The surface this binder covers is mostly helical, with exposed hydrophobic side chains bordered by charged ones. It lies largely near the C-terminus of the target, a putative gamma-glutamylcyclotransferase from Youhaiella tibetensis, and the 69-residue minibinder lays two helices against it.

Target sequence: MDRSLSQPLFVYGTLMDGDMRRAVLGRETALFRAEAPGFRTVFFPGRVYPALIATEGASAVGFLLDGLTSGDFDALDRYEEDEYERRPIEVLEGTHRLLAQTYWPLASIPADSLPWMLEDWQRNHKVRALVEAFEVHSR

Starting binder: SEEEVDRELAEEMEEFGRVAQAMFDRVTAGFSPEQRARSRATLDEALRERRAARRARRLRRLRRRQRAQ

Folding the sequences together gives this model.
């Protein structure tokens, strides 16, 4: 049985939340702390979820998800819809540089967009997001 | 018929409501009373929206079947 090799996925937003990952993917994945140097995590315009913006001297905190199948990427693409697309990004796992995929915003992100904080989203928006995400895996 | 759609939807939403309530309890266990109340309102709104969306989908499916006959 052949398995396709895929690059890991860097997540910096709502998928940093374990309940959201389980709702979207329907399973547990290998997970490693990581960061993306040269970026900040800010609000996607008009949304409660985030985007990356290039910012010299900054670093976007996140996780690497490893061992993803083509089915997992299909579910993630449905979750991200048409507001993001997968693109390569250089990340650090500890001191190791590696190339990963990430969901990059397709809209222009204003330089003055406010910082997006996972804890604030978890407090204010996670409940709705989980109700809506149940449809990704419901029969 | 619309009555069959509403009956089936009520059964679906009752089951979904139990799942959503369990998730709500887990997620909000450490929230203050004020934050929990806001989260409850959000949950209730999300469930109403889901019911409306599911009803619309079921009615579109029913209308397609009727036109095919």

All structures and outcomes here are computed, by predicting each complex and scoring its interface, and none is measured. Each variant makes a substitution in the binder and is compared with the reference, the best design so far, which is initially the starting binder.

What does Glu49Lys do in the binder's second helix, where Glu49 forms a salt bridge with target Arg128 but also lies near the like charge of target Glu132?

Result: The variant is far inferior by the score. Lys49 puts a positive charge beside Arg128, so an attraction probably becomes a repulsion.

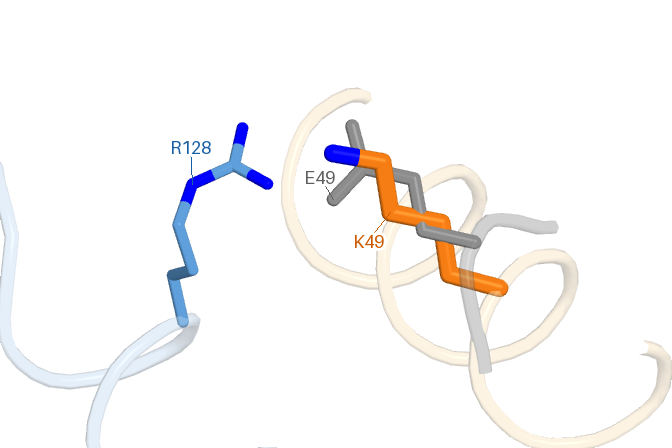
Glu49Lys beside target Arg128, with the old side chain gray, the new one orange and the target blue. The close-ups each come from a single predicted structure, whose polar contacts are dashed; the text goes by what most predictions agree on, which may be fewer bonds.

Phe16, in the first helix, rests on target Val131 and Phe134. How does the larger ring of Phe16Trp fare?

Result: Binding is predicted to be weaker. Trp16 keeps Phe134 and reaches target Glu135 and Ser138, but leaves Val131. Trading a hydrophobic partner for polar ones may be the cost, even though binder Glu49 no longer sits close to target Glu132.

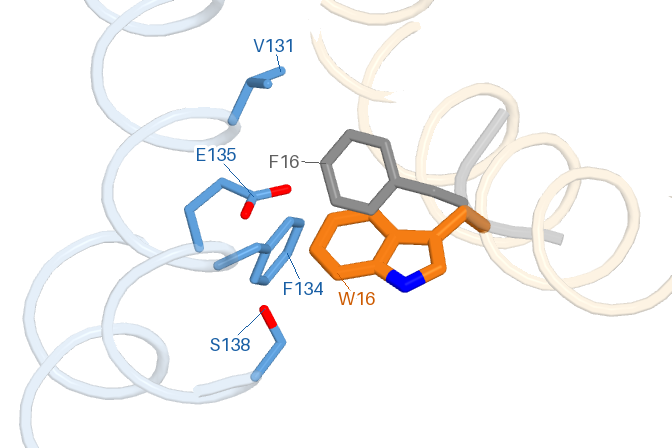
Phe16Trp with target Val131, Phe134, Glu135 and Ser138.

Further along that helix, Phe24 lies against target Val127. What follows from Phe24Leu, which is still hydrophobic but has no ring?

Result: By the model, this variant is much less likely to bind. It cannot be placed reliably on the target, so its contacts are unknown. The ring's bulk may help seat the binder.

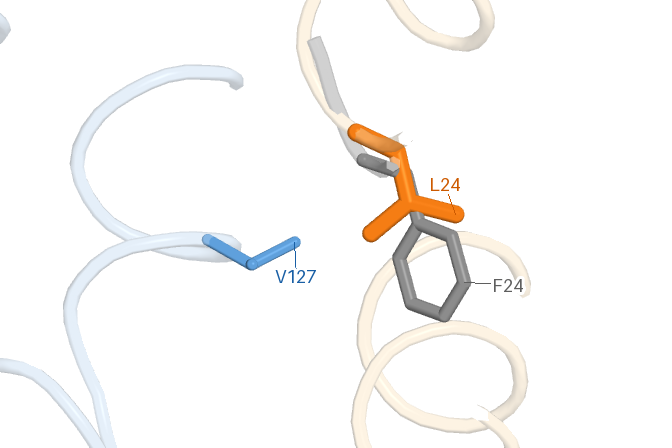
Phe24Leu with target Val127.

Arg26, also in the first helix, makes a salt bridge with target Asp19. What is the effect of Arg26Leu?

Result: Predicted binding is far weaker. The model finds no dependable arrangement of the complex, leaving no contacts from which to read a cause.

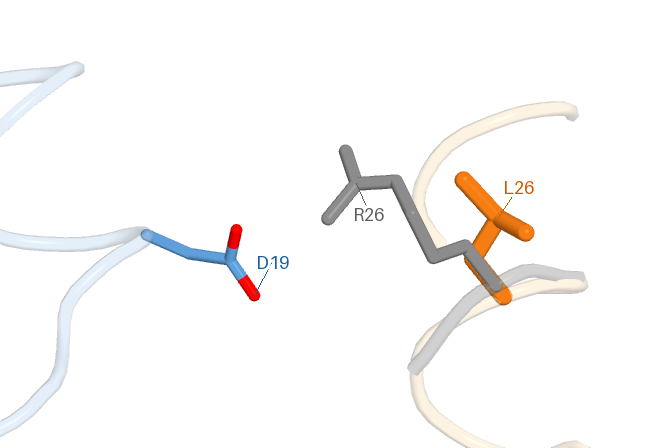
Arg26Leu with target Asp19.

What happens when Phe24Val puts a small, branched side chain where the ring meets target Val127?

Result: By the score, it is far inferior. Val24 still touches Val127, but the interface shifts. Binder Phe31 loses target Arg123 and binder Leu43 loses Val127, while binder Phe16 gains target Glu135 and binder Val27 gains target Asp19 and Leu130. Together with the leucine variant, this suggests that the large ring supports the surrounding packing.

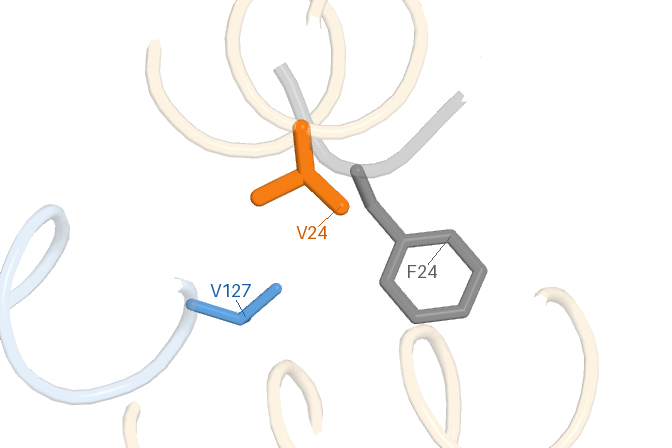
Phe24Val with target Val127.

Arg54, in the second helix, only grazes target Glu135. Does Arg54Leu matter?

Result: Predicted binding is about the same, and the reference stays. Leu54 makes no consistent contact with the target, so the glancing one probably contributes little.

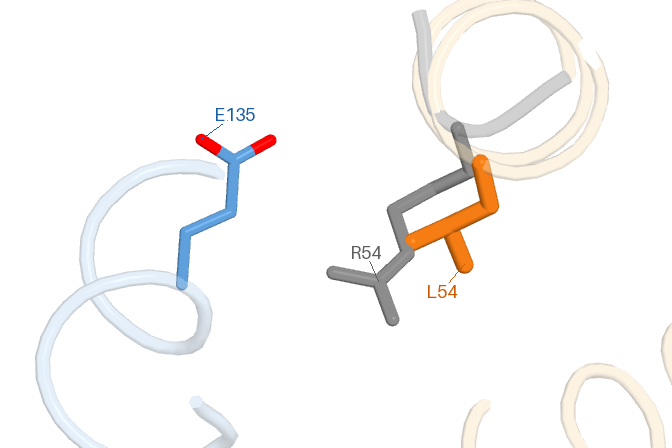
Arg54Leu with target Glu135.

Glu49Gly removes the side chain that pairs with target Arg128 and sits near target Glu132. How does it compare?

Result: The model rates it less likely to bind. Gly49 has no lasting target contact, and glycine may also loosen the helix. The penalty is smaller than with lysine, consistent with a lost attraction costing less than a reversed charge.

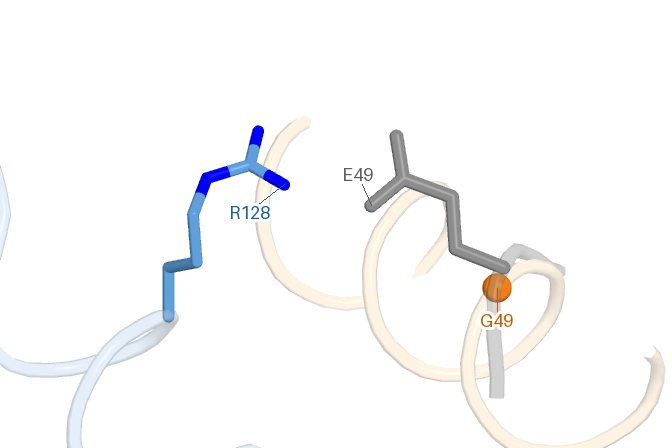
Glu49Gly with target Arg128.

What does Arg26Pro do, putting proline in place of the arginine that pairs with target Asp19?

Result: The score is essentially level, and proline is not adopted. Pro26 has no steady partner, but binder Phe16 now touches target Glu135, and binder Arg54 forms a salt bridge with it. These gains may compensate. Losing the Asp19 bridge therefore cannot by itself explain the leucine outcome.

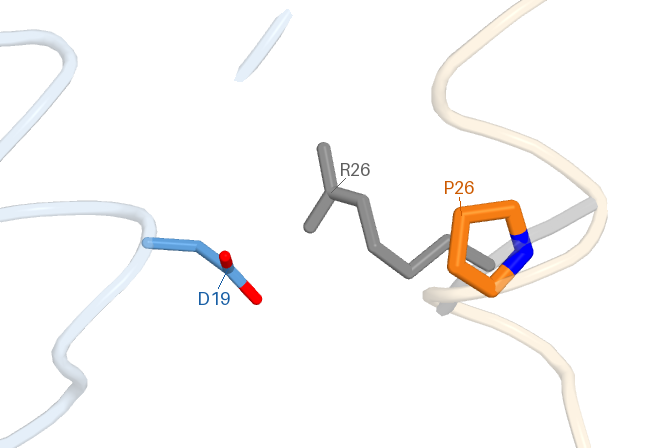
Arg26Pro with target Asp19.

Thr42, in the second helix, leans on target Arg128. How does Thr42Asp fare?

Result: This variant is predicted to bind more tightly and becomes the reference. Asp42 only brushes target Asn124 and Arg128, so direct contacts do not explain the gain. A negative charge near Arg128 may help, since electrostatic attraction does not require close packing.

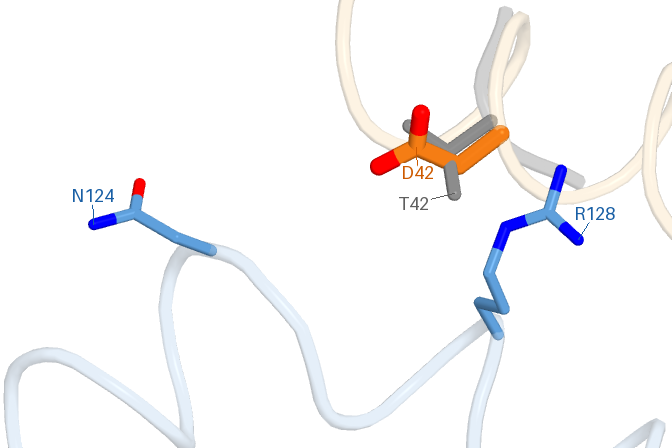
Thr42Asp with target Asn124 and Arg128.

One helical turn earlier, Ser39 scarcely reaches target Arg123 and Val127. What comes of Ser39Asn?

Result: It is superior by the score, and the reference now carries Thr42Asp + Ser39Asn. Asn39 hydrogen-bonds to the backbone of Arg123 and packs against Val127. Its amide seems to span a gap that serine is too short to cross.

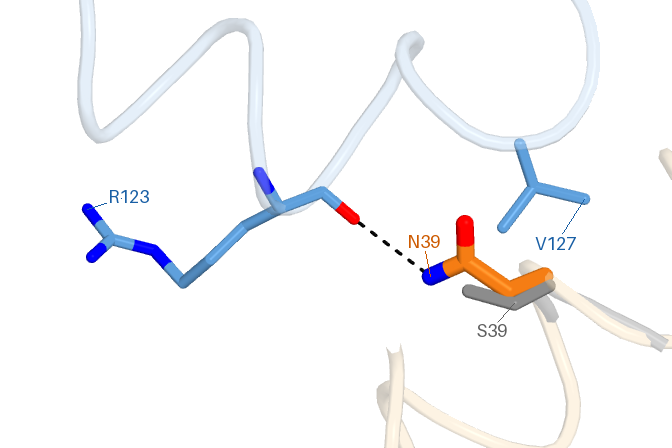
Ser39Asn with target Arg123 and Val127.

Arg60, late in the second helix, has no regular contact with the target. What does the charge reversal Arg60Glu do?

Result: Modelled binding hardly changes, and the reference stands. Glu60 finds no partner either, probably because it is too far from the target.

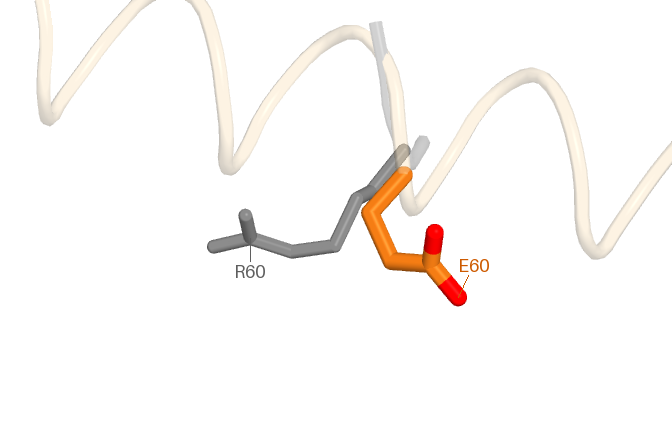
Arg60Glu, with no target residue near enough to draw.

In the reference, Arg50 of the second helix forms a salt bridge with target Glu135 and a hydrogen bond with target Ser138. How does Arg50Met compare?

Result: The two are about equal by the score, so arginine stays. Met50 lies against target Val131 and Glu135, and binder Ala46 gains contact with target Arg128. The added packing may offset the lost polar bonds.

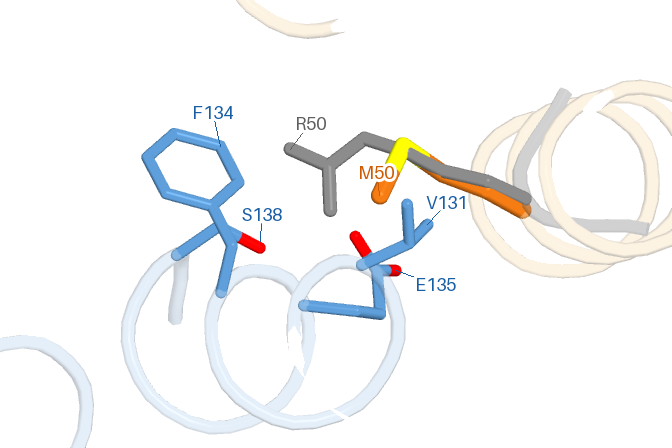
Arg50Met with target Val131, Phe134, Glu135 and Ser138.

Does Arg61Ala, which trims a second-helix side chain with no persistent target contact, make a difference?

Result: By the model, binding is about as likely as before, and the substitution is left out. Ala61 also makes no steady contact, which suggests the position contributes little to the interface.

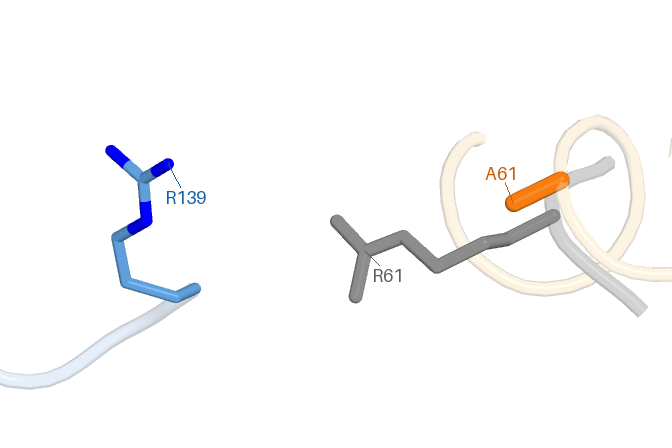
Arg61Ala with target Arg139.

Early in the second helix, Arg38 lightly touches target Asn124. What happens with Arg38Leu?

Result: The score barely moves, and the reference is kept. Leu38 has no stable target contact, so the light touch appears dispensable.

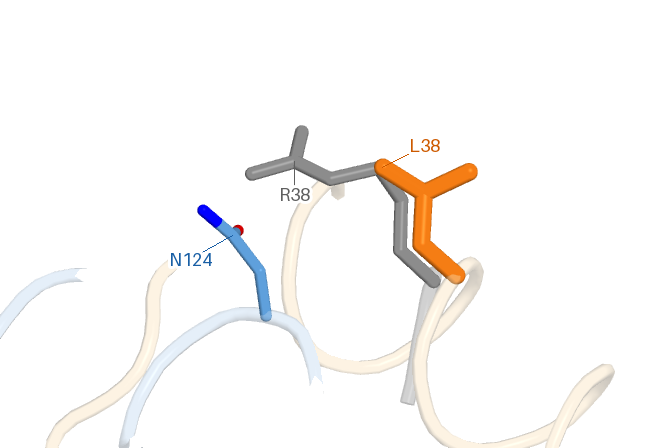
Arg38Leu with target Asn124.

Asn39 bonds to the backbone of target Arg123 and rests on target Val127. How does Asn39Leu, similar in size but nonpolar, fare?

Result: The variant is predicted to bind more weakly. Leu39 merely skims target Arg123, Asn124 and Val127, and binder Glu45 loses its packing against target Arg128. Leucine's side chain cannot make the hydrogen bond, which is the likely cause.

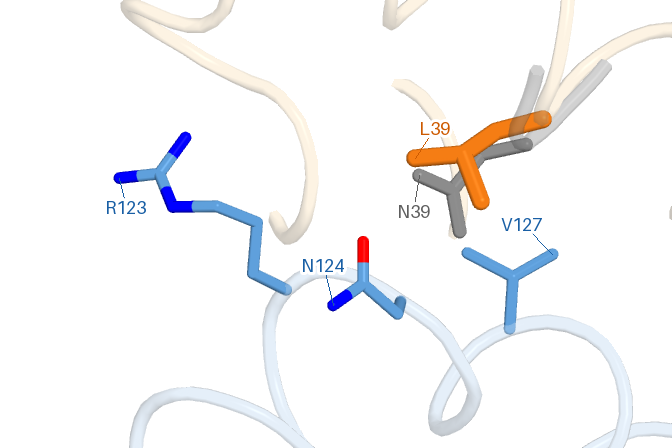
Asn39Leu with target Arg123, Asn124 and Val127.

Binder Val19, in the first helix, touches target Phe134 in the starting design but has no steady contact in the current reference. What does Val19Glu do?

Result: Predicted binding is much the same, and valine remains. Glu19 does not engage the target either, which may be why a charge is tolerated.

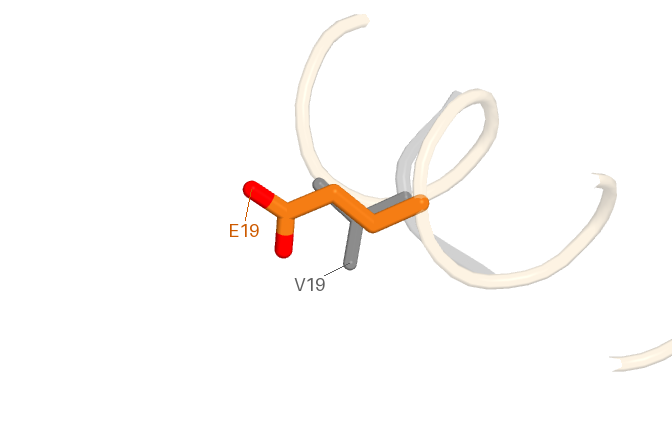
Val19Glu, with no target residue near enough to draw.

Asn39Gln lengthens by one carbon the side chain that meets the target's Arg123 backbone and Val127. What follows?

Result: It is less likely to bind, by the model. Gln39 hydrogen-bonds to the backbones of target Arg123 and Asn124 and packs against Asn124 and Val127, so the contacts do not explain the decline. The longer, more flexible side chain may cost more to hold in place.

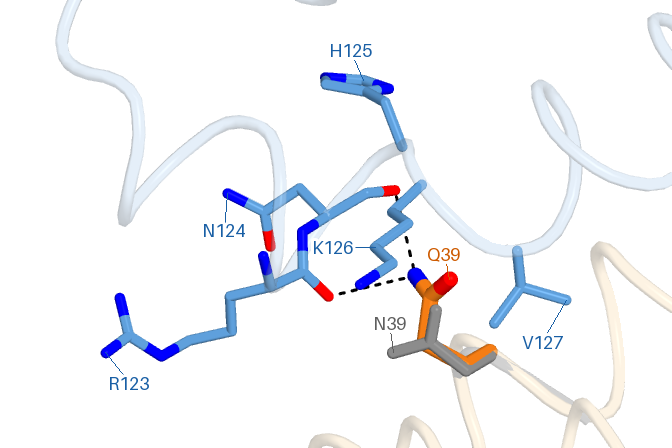
Asn39Gln with target Arg123, Asn124, His125, Lys126 and Val127.

Leu43, in the second helix, sits against target Val127. How does Leu43Met compare?

Result: The score is about even, and leucine is retained. Met43 keeps the Val127 contact, so either hydrophobic side chain seems to serve. Binder Met23 gains target Phe134, while target Arg128 gains packing from binder Ala46 and a hydrogen bond with the backbone of binder Asp42, all without net benefit.

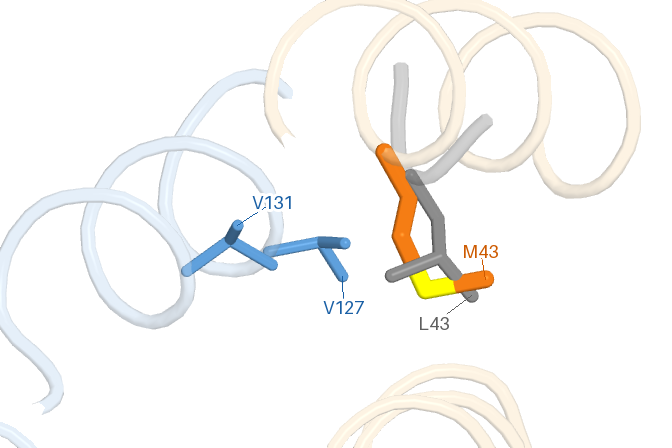
Leu43Met with target Val127 and Val131.

The best design overall is Thr42Asp + Ser39Asn. It is far superior to the starting binder by the score, and its interface is predicted with confidence.

Final binder: SEEEVDRELAEEMEEFGRVAQAMFDRVTAGFSPEQRARNRADLDEALRERRAARRARRLRRLRRRQRAQ

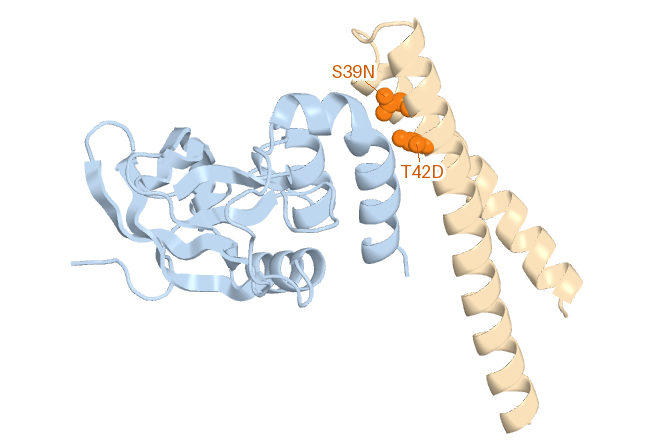
The final complex, with the target pale blue, the binder pale orange and the side chains from Thr42Asp + Ser39Asn as orange spheres.

The predictions favor a binder that covers target Val127, Leu130, Val131 and Phe134 with hydrophobic side chains, here Phe16, Met23, Phe24, Val27, Leu43 and Ala46. Phenylalanine is preferred at binder positions 16 and 24, while 43 accepts leucine or methionine. Beside this patch, they favor asparagine at 39 to reach the backbone of target Arg123, and acidic residues around target Arg128, where binder Glu45 and Glu49 form salt bridges and Asp42 lies nearby. Binder position 50 accepts arginine or methionine, and positions 19, 38, 54, 60 and 61 each tolerate the one substitution tried.

By the same predictions, the changes to avoid in the binder are smaller aliphatic side chains at 24, tryptophan at 16, lysine or glycine at 49, leucine or glutamine at 39, and leucine at 26, although proline is tolerated there. Added contacts alone do not ensure tighter predicted binding.